# Shaping a nanobody against a Treponema dehydratase

The target is the 3-hydroxymyristoyl/3-hydroxydecanoyl-(acyl carrier protein) dehydratase from Treponema.

Target sequence: MIHGIGEEEVIEKSESSVSLRVKIPAESDYFDGHFPAFKLLPAVAQIDLLAHYAQKYFGLPLSTPSIKRFKFSGKILPDTVVIFSIHYDKEKGRVTFEVTDASDGKSYSSGGYSV

Starting nanobody (VHH): QVQLVESGGGLVQPGRSLRLSCAASGYTGSFVRMAWYRQAPGKQRELVASIFIDGSANYADSVKGRFTISRDNGKNTVYLQMNSLKPEDTAVYYCNVANTDYWGQGTQVTVSS

Here is the predicted structure of the unmutated complex.
């Protein structure tokens, strides 16, 4: 469990990819203190979760990729269920990801970084 | 909201080929992951093949060597080339993006003598 986020559900997994269903509970401390009265899952929280999953599923070191390599196209509200789609290209040393709404397919964020 | 439109299904004899297409609209970027699933009568929907934005692909064991998934990132379109079709490939085929629970109408593939 990380920041009050429960265990993710693995929907699909291979040597190079993983798709994870993740509920973002309103009780998560990612909503604490960093923003005015509107509770949104911050960009840095999405990057933090991405780094955690990349370590867990691909054995990659925890790192903090530059936020400017990511596109944030929607606001993730408390109690939203999202899919983290993560691909690790081992030959190029590159991680690519997208966070989407689990029900209607809306894209919340996407990007990539080198490891 | 994303819209998914599958096409290319039909009735074919065993050993023949079909090519399926799926266009994802309502989203101007490219999805990291696109896929084909199938559902035969009375069975659960199952993954057939998936493909990531860089072109790397995964296949169910039952279709390896016979089916090829591909994508056109400029059109948000995913394809399934199905060769050496068998009766057990008979199903409604659905495309999917990003492992969401959003599904289109699908396209029927029937492989029968």
């Amino acid at each position: 469990m990380i920041h009050g986020i429960g265990e993710e559900e693995v929907i699909e997994k291979s040597e190079s990819s993983v798709s994870l269903r993740v509920k973002i509970p309103a009780e998560s401390d990612y909503f604490d203190g960093h923003f005015p009265a509107f509770k949104l899952l911050p960009a840095v929280a999405q990057i933090d979760l991405l780094a955690h999953y990349a370590q867990k599923y691909f054995g990659l070191p925890l790192s903090t990729p530059s936020i400017k390599r990511f596109k944030f196209s929607g606001k993730i509200l408390p109690d939203t269920v999202v899919i983290f789609s993560i691909h690790y290209d081992k030959e190029k040393g590159r991680v690519t990801f997208e966070v989407t709404d689990a029900s209607d397919g809306k894209s919340y964020s996407s990007g990539g970084y080198s490891v | 909201q994303v819209q998914l439109v599958e096409s290319g299904g039909g009735l074919v004899q065993p050993g023949r080929s079909l090519r399926l297409s799926c266009a994802a609209s309502g989203y101007t970027g490219s999805f990291v992951r696109m896929a084909w699933y199938r559902q035969a009568p009375g069975k659960q929907r199952e993954l057939v093949a998936s493909i990531f934005i860089d072109g790397s692909a995964n296949y169910a064991d039952s279709v390896k060597g016979r089916f090829t998934i591909s994508r056109d990132n400029g059109k948000n379109t995913v394809y399934l080339q199905m060769n050496s079709l068998k009766p057990e490939d008979t199903a409604v085929y659905y495309c999917n993006v990003a492992n969401t629970d959003y599904w289109g109408q699908g396209t029927q593939v029937t492989v029968s003598s």

The site is a face of β-strands and neighboring loops. The target's strands present small hydroxyl side chains (Ser17, Ser19, Ser85, Thr96, Thr100), charges (Glu12, Arg21, Glu98), Ile11 and His87, while a loop runs from Ala102 to Ser107. Numbering is sequential along each chain and follows no antibody scheme.

All complexes here are computer models, and every binding outcome is a prediction drawn from them, with nothing measured. Each variant is made from and compared with the current lead, which at first is the starting nanobody.

## Asn99→Leu

Problem: Binder Asn99, in CDR3, lies against target Ile11 and Ser19 and hydrogen-bonds to Glu12 and Ser19. How does leucine fare here?

Solution: Predicted affinity falls sharply, and the variant is dropped. The model cannot place it reliably. Leucine is close to asparagine in size, so the missing polar amide is the likely cause.

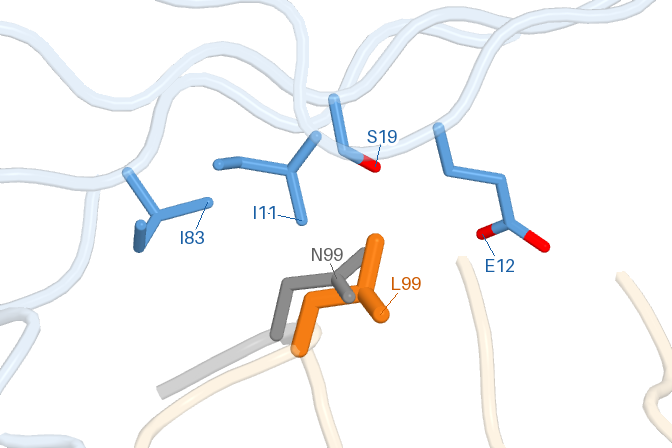
Binder Asn99→Leu, with the old side chain gray, the new one orange, and target Ile11, Glu12, Ser19 and Ile83 blue. Here and below, any dashes link polar atoms that lie close in one sampled model; the text follows the consensus of the predictions, so the two can differ.

## Asp101→Leu

Problem: In CDR3, binder Asp101 forms a salt bridge with target Arg21 and a backbone hydrogen bond with Ala102. What happens with leucine?

Solution: The variant is predicted to bind more weakly and is set aside. The backbone bond survives, but the salt bridge goes, and binder Asn99 loses its bond to target Glu12 and its packing on Ser19. The charge pair probably steadies this stretch of CDR3.

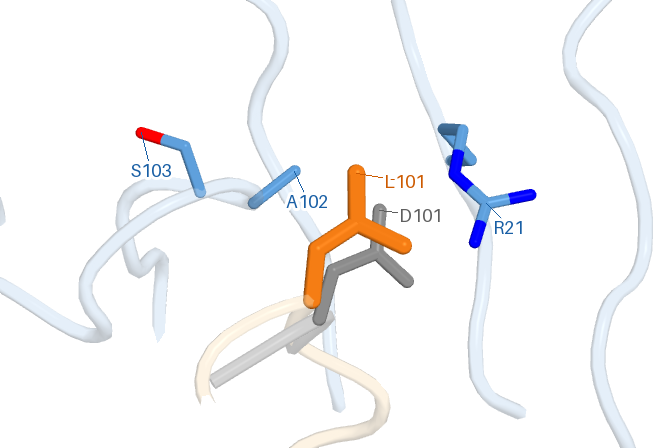
Binder Asp101→Leu beside target Arg21, Ala102 and Ser103.

## Thr100→Tyr

Problem: The binder's Thr100, in CDR3, rests on Ala102 and Gly105 of the target loop. What does an aromatic ring do there?

Solution: Computed binding goes down steeply, so threonine stays. No dependable pose emerges, though tyrosine may simply be too large to sit so close to the loop.

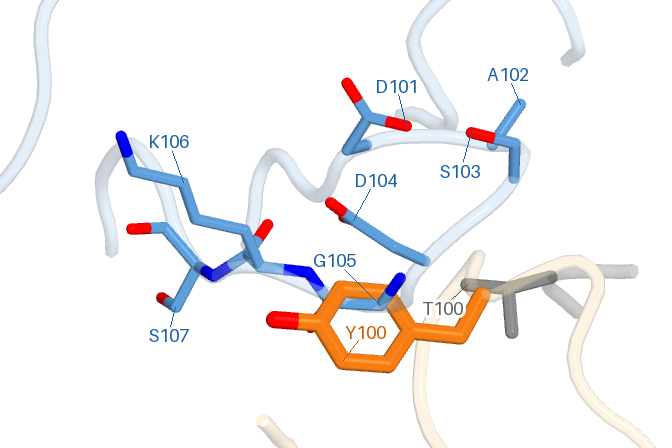
Binder Thr100→Tyr, laid onto the earlier pose, with target residues Asp101 through Ser107.

## Val32→Ser and Ser50→Glu

Problem: Binder Val32 (CDR1) contacts target Ser85, Thr96, Phe97 and Glu98, and its backbone bonds to Glu98. Binder Ser50 (CDR2) hydrogen-bonds to target Glu12. What follows when they become serine and glutamate?

Solution: The pair comes out far behind in the prediction and is discarded, with no trustworthy pose. The new glutamate could repel target Glu12, and serine could give up packing, but the two effects cannot be separated.

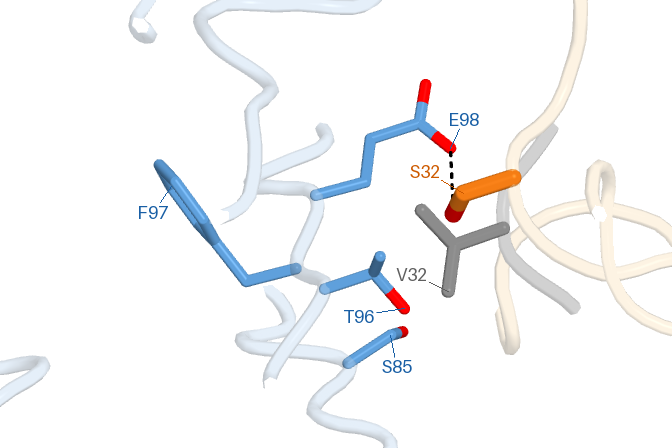
Binder Val32→Ser among target Ser85, Thr96, Phe97 and Glu98.

## Tyr27→Gln and Val32→Asn

Problem: In CDR1, binder Tyr27 leans on target Ser107 and hydrogen-bonds to it, while binder Val32 covers target Ser85 and Thr96 through Glu98. How do two amides compare?

Solution: Predicted affinity is lower, and the current lead stands. Binder Gln27 bonds to the backbone of target Ser107 without the ring's packing. Binder Asn32 packs against target Ser85 and bonds to its side chain and backbone, but valine's other contacts vanish, as does the bond from binder Asn99 to target Glu12. Either substitution could be responsible.

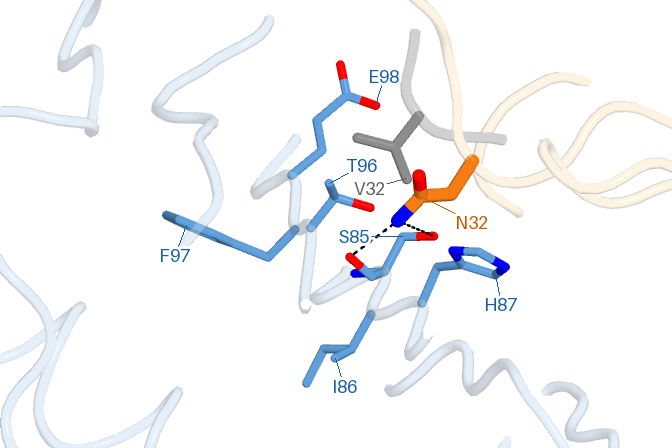
Binder Val32→Asn with target Ser85, His87, Thr96, Phe97 and Glu98.

## Ile53→Thr

Problem: Binder Ile53, in CDR2, sits against target Thr96. What is the effect of threonine, also branched but smaller and polar?

Solution: The variant is predicted to bind much more weakly, and isoleucine is retained. The complex is too uncertain to read, but the result suggests that nonpolar contact with target Thr96 matters.

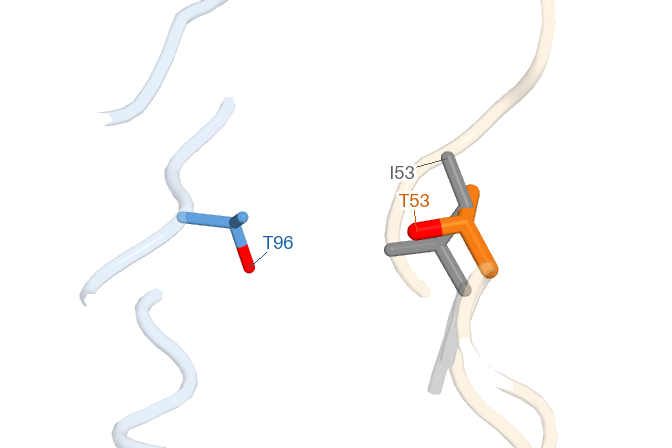
Binder Ile53→Thr next to target Thr96.

## Phe31→Gly and Val32→Asn

Problem: Binder Phe31, in CDR1, only grazes target Glu98, Thr100 and Gly105. Its neighbor Val32 lies over target Ser85 and Thr96 through Glu98. What do glycine and asparagine do together?

Solution: Predicted affinity rises, and this variant becomes the current lead. The backbones of both new residues bond to target Glu98. Binder Asn32 also hydrogen-bonds to target Ser85 and Thr96 and packs against Thr96 and Phe97. Target Glu98 gains packing from binder Tyr27 and a backbone bond from binder Ser30, although binder Asp54 stops packing against target His87.

Removing the ring plausibly lets CDR1 settle against the strand. Asn32 also appears in the unsuccessful pairing with Gln27, so its value may depend on its neighbors, and neither substitution earns the credit alone.

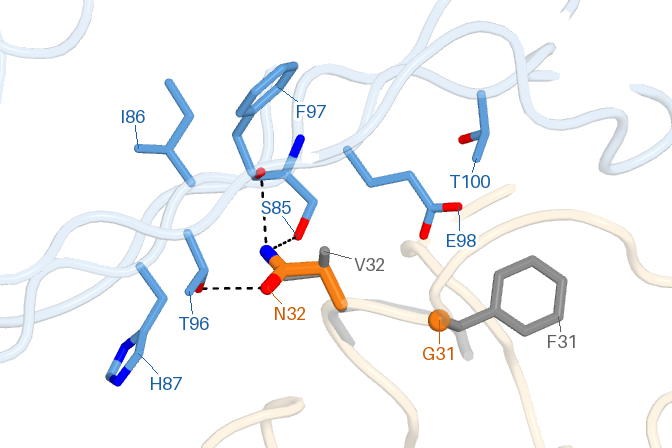
Binder Phe31→Gly and Val32→Asn with target Ser85, Thr96, Phe97, Glu98 and Thr100.

## Phe52→Val and Ile53→Arg

Problem: In CDR2, binder Phe52 rests on target Ser17 and His87, and binder Ile53 on target Thr96. How do valine and arginine perform?

Solution: Computed binding goes far down, and neither is kept. The model finds no convincing placement. Shrinking one hydrophobic side chain and charging the other probably disrupts CDR2 packing, in unknown shares.

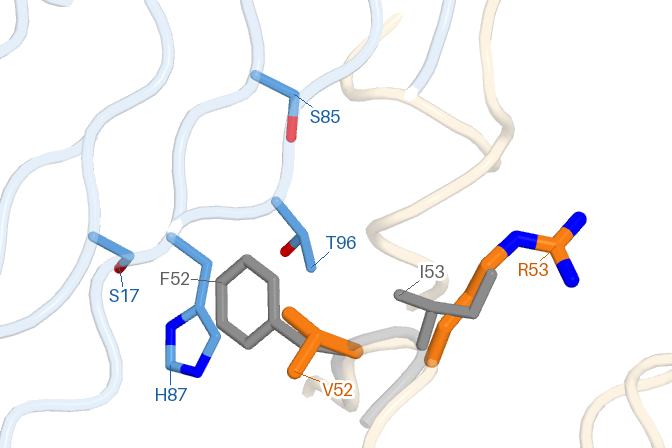
Binder Phe52→Val and Ile53→Arg, laid onto the earlier pose, with target Ser17, Ser85, His87 and Thr96.

## Gly31→Tyr

Problem: Binder Gly31 hydrogen-bonds to target Glu98 through its backbone. What does tyrosine do at this CDR1 position?

Solution: Predicted affinity is much lower, so glycine remains. Tyrosine hardly reaches target Glu98, and the backbone bond is gone. Binder Tyr27 also loses its packing on that glutamate, and binder Ser56 its bond to target His87. A bulky side chain here seems to hold the loop away from the strand.

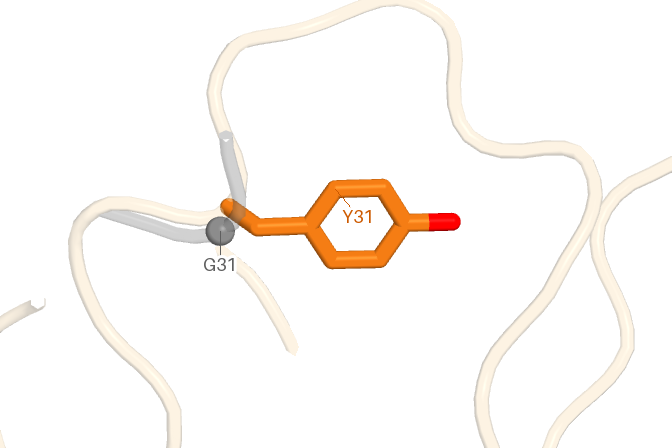
Binder Gly31→Tyr, with the old binder laid onto the new pose.

## Ser30→Thr and Asp101→Gly

Problem: The backbone of binder Ser30 (CDR1) bonds to target Glu98, while binder Asp101 (CDR3) pairs with target Arg21 and the backbone of Ala102. What happens with threonine and glycine?

Solution: The variant comes out well behind in the prediction, a large loss, and is dropped. Binder Thr30 keeps the backbone bond, adds a side-chain bond to target Glu98 and touches Thr96. Binder Gly101, however, has no salt bridge and bonds to the backbone of target Gly105 instead, while binder Thr100 leaves target Ala102. The CDR3 losses likely outweigh the added contacts.

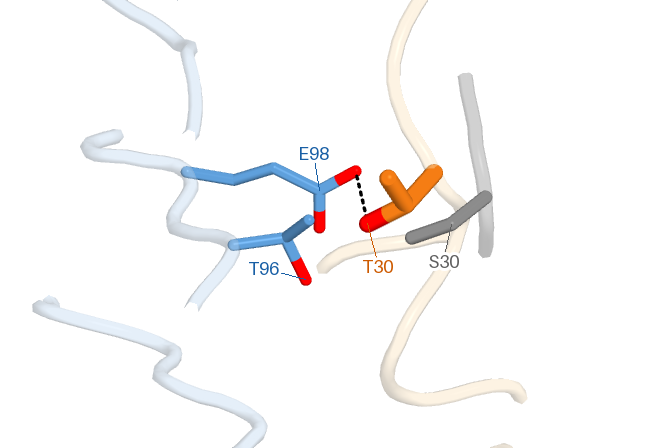
Binder Ser30→Thr near target Thr96 and Glu98, with the old binder laid onto the new pose.

## Gly29→Ala

Problem: Binder Gly29, in CDR1, makes only glancing contact with target Glu98 and Ser107. What does one added methyl group do?

Solution: Predicted affinity falls a long way, and glycine stays. With no reliable pose, contacts offer no explanation. The loop may need a backbone conformation that only glycine adopts easily.

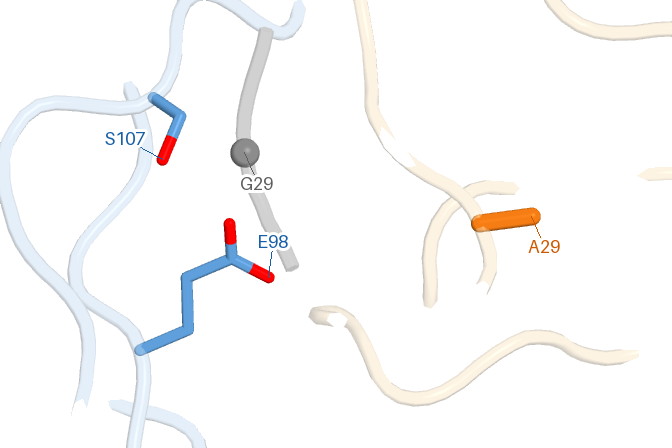
Binder Gly29→Ala, laid onto the earlier pose, with target Glu98 and Ser107.

## Ala98→Tyr and Asn99→Thr

Problem: In the current lead's CDR3, Ala98 touches target Thr100, and binder Asn99 lies against target Ile11 and Ser19, bonding to the latter. How do tyrosine and threonine fare?

Solution: This pair is predicted to bind far more weakly and is not carried forward. Its position on the target is uncertain. Losing the amide at binder position 99 may hurt, as the leucine variant suggests, and tyrosine may add crowding.

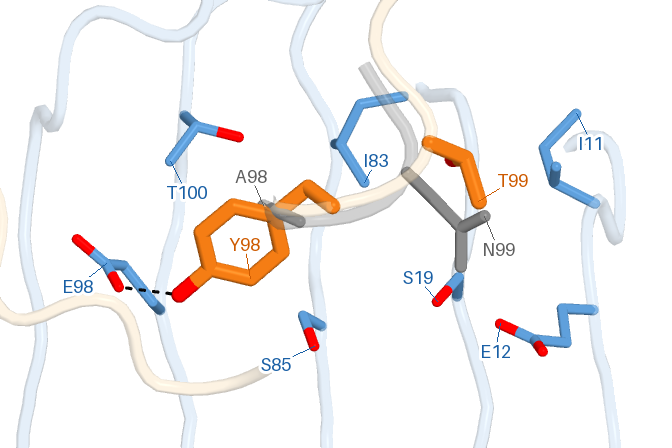
Binder Ala98→Tyr and Asn99→Thr with target Ile11, Ser19, Ser85, Glu98 and Thr100.

## Gly31→Ile and Asp101→Glu

Problem: Binder Gly31 offers its backbone to target Glu98, and binder Asp101 engages target Arg21 and Ala102. What comes of a branched side chain in CDR1 and a longer acid in CDR3?

Solution: Computed binding goes down heavily, leaving the current lead in place. Target Glu98 loses its bonds to binder positions 27, 30 and 31. Binder Glu101 keeps the backbone bond to target Ala102 and touches Ser103, but forms no salt bridge despite its charge. New hydrogen bonds from binder Asn32 and Ser50 apparently cannot compensate, and either substitution may contribute to the loss.

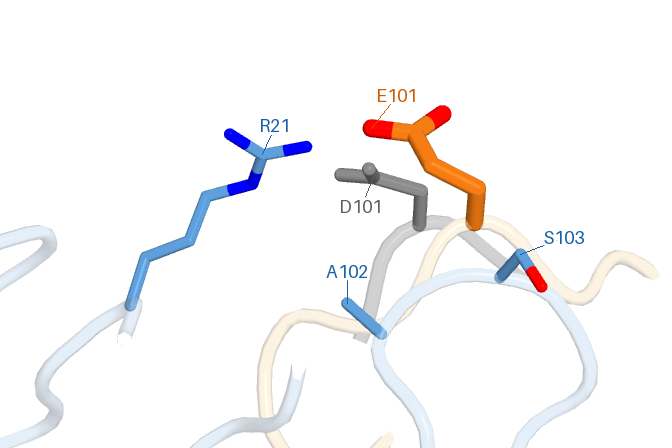
Binder Asp101→Glu beside target Arg21, Ala102 and Ser103.

## Phe52→Leu

Problem: The ring of binder Phe52, in CDR2, lies on target Ser17 and His87. What changes with leucine, which is hydrophobic but not aromatic?

Solution: Predicted affinity is far lower, so phenylalanine is kept. The pose shifts, and leucine meets target Glu12, Lys13 and Ser17 but not His87. Some contacts form around target Ile11 to Ser14, while binder Tyr27 and Gly31 lose hold of target Glu98. The flat ring probably helps position the whole nanobody.

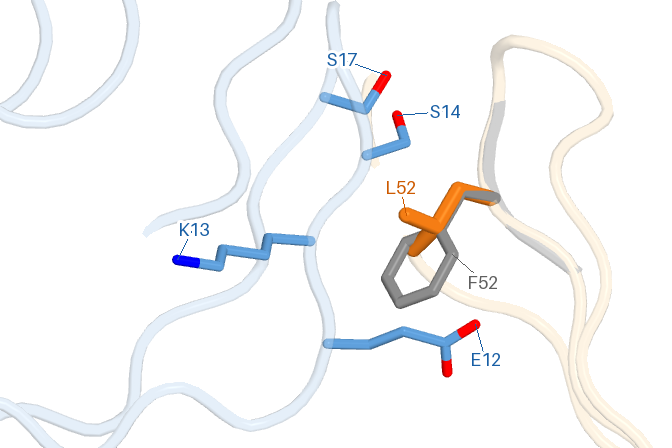
Binder Phe52→Leu with target Glu12, Lys13, Ser14 and Ser17, the old binder laid onto the new pose.

## Tyr102→Asn

Problem: Binder Tyr102, at the end of CDR3, leans on target Asp104. How does asparagine compare?

Solution: The variant comes out ahead in the prediction and becomes the current lead. Asparagine still rests on target Asp104, while binder Tyr27 loses packing on target Glu98 and binder Ser56 loses its bond to target His87. These contacts do not explain the gain. A smaller polar group may simply sit more easily beside the acidic loop residue.

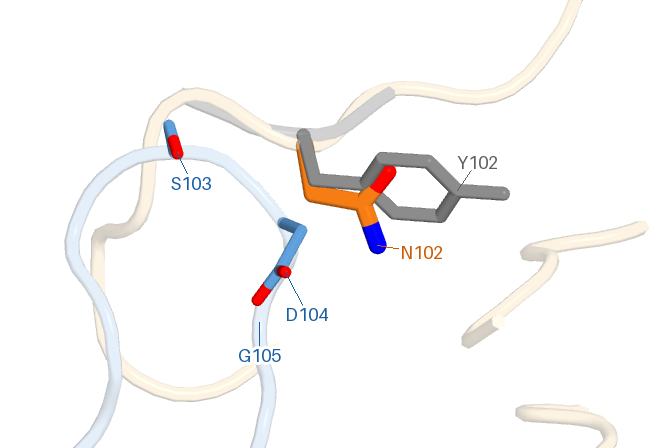
Binder Tyr102→Asn with target Ser103, Asp104 and Gly105.

## Ser30→Arg

Problem: Binder Ser30, in CDR1, reaches target Glu98 with a backbone hydrogen bond. What does a long, positive side chain do?

Solution: Computed binding is about the same, and serine stays. Arginine preserves the backbone bond and adds contact with target Ser110, but makes no salt bridge to Glu98. The backbone appears to matter more here than the side chain.

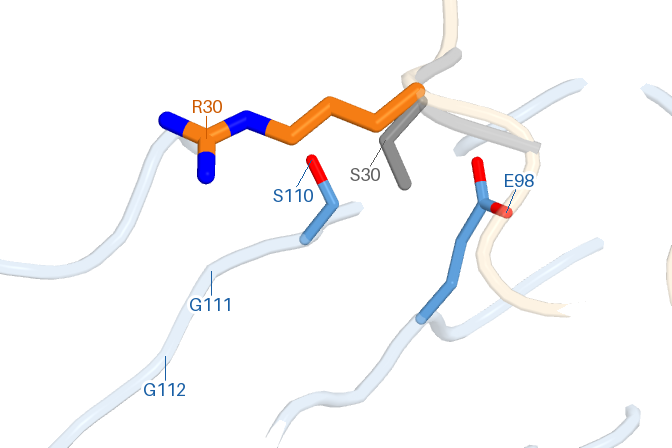
Binder Ser30→Arg with target Glu98, Ser110, Gly111 and Gly112.

## Arg33→Tyr

Problem: Binder Arg33, in CDR1, forms a salt bridge with target Glu12. What happens when tyrosine takes its place?

Solution: Predicted affinity falls, and arginine is retained. Tyrosine packs against target Glu12 and hydrogen-bonds to it, and binder Ser30 gains a bond to target Glu98. These neutral contacts seem to be worth less than the charge pair.

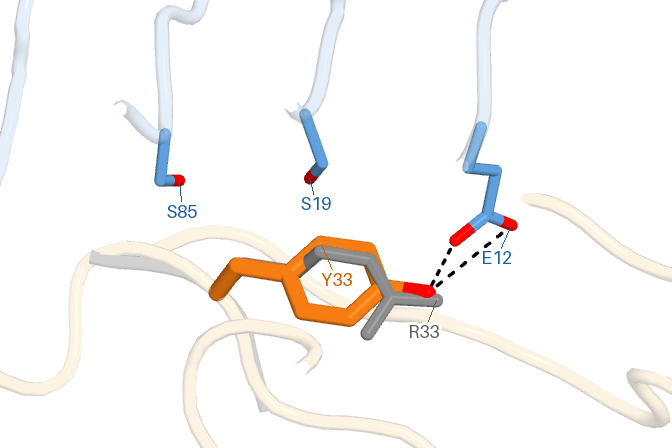
Binder Arg33→Tyr near target Glu12, Ser19 and Ser85.

## Gly29→Thr

Problem: Binder Gly29 just brushes target Glu98 and Ser107. How does threonine, with its hydroxyl group, fare in this part of CDR1?

Solution: It comes out far behind in the prediction and is discarded, again without a credible pose. Since alanine and threonine both do poorly, the loop likely depends on glycine's flexibility or tiny size.

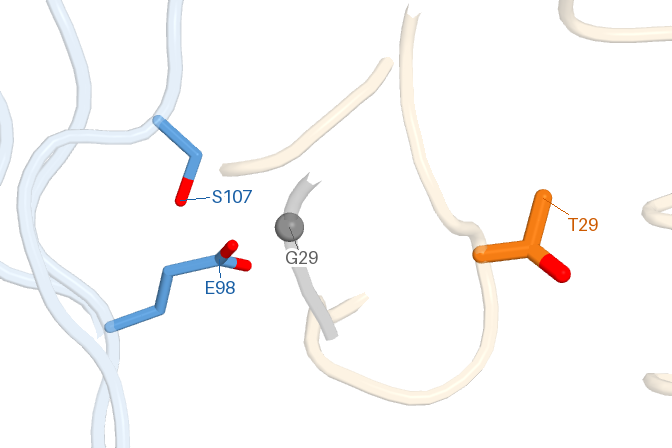
Binder Gly29→Thr, laid onto the earlier pose, with target Glu98 and Ser107.

## Ala98→Asn

Problem: Binder Ala98, in CDR3, contacts only target Thr100. What does asparagine do here?

Solution: The variant is predicted to bind more tightly and becomes the current lead. Binder Asn98 packs against target Ser85, Glu98 and Thr100 and hydrogen-bonds to Glu98. That glutamate also regains packing from binder Tyr27 and gains a side-chain bond from binder Ser30. The amide seems to fill spare room and let CDR3 share the residue that CDR1 already holds.

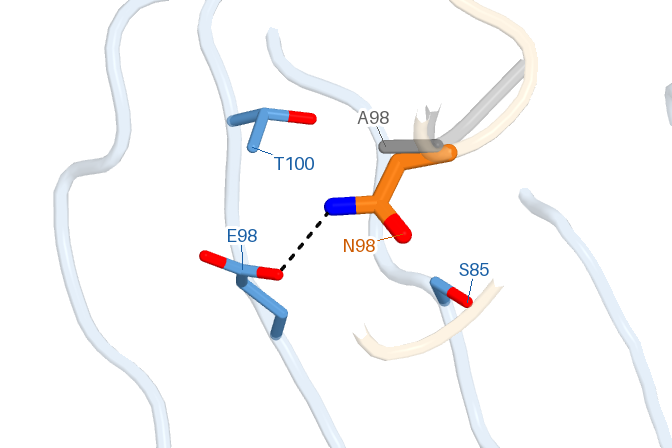
Binder Ala98→Asn with target Ser85, Glu98 and Thr100.

## The final design

The best design carries Phe31→Gly, Val32→Asn, Ala98→Asn and Tyr102→Asn. Its predicted affinity is far higher than that of the starting nanobody, and its interface is modeled with confidence.

Final sequence: QVQLVESGGGLVQPGRSLRLSCAASGYTGSGNRMAWYRQAPGKQRELVASIFIDGSANYADSVKGRFTISRDNGKNTVYLQMNSLKPEDTAVYYCNVNNTDNWGQGTQVTVSS

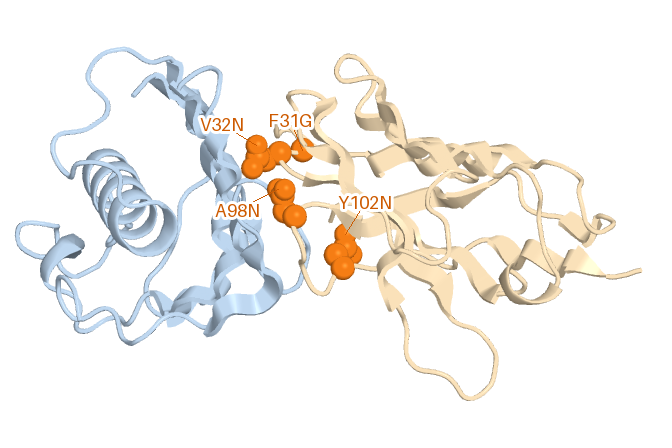
The final complex, with the target pale blue, the binder pale orange and the side chains that differ from the start as orange spheres.

## What this target wants from a binder

The predictions favor a binder that surrounds target Glu98 with hydrogen bonds, from the backbone of binder residues 30 to 32 and the side chains of binder Tyr27, Ser30 and Asn98. Glycine is preferred at binder positions 29 and 31, probably because it lets CDR1 lie close. Alongside Gly31, binder Asn32 suits the hydroxyls of target Ser85 and Thr96, while binder position 30 tolerates arginine.

Around this center, the models favor two salt bridges, binder Arg33 to target Glu12 and binder Asp101 to target Arg21. In CDR2 they favor an aromatic Phe52 against target Ser17 and His87, and a nonpolar Ile53 against target Thr96. CDR3 does best with compact polar side chains: Asn98, Asn99, Thr100 and Asn102.

The predictions argue against a side chain at binder position 29, bulk at 31 or 100, leucine at 52 or 99, threonine at 53, and the loss of either salt bridge. Extra contacts elsewhere do not make up for such losses in these models, so a substitution is best judged by what it does to the whole interface.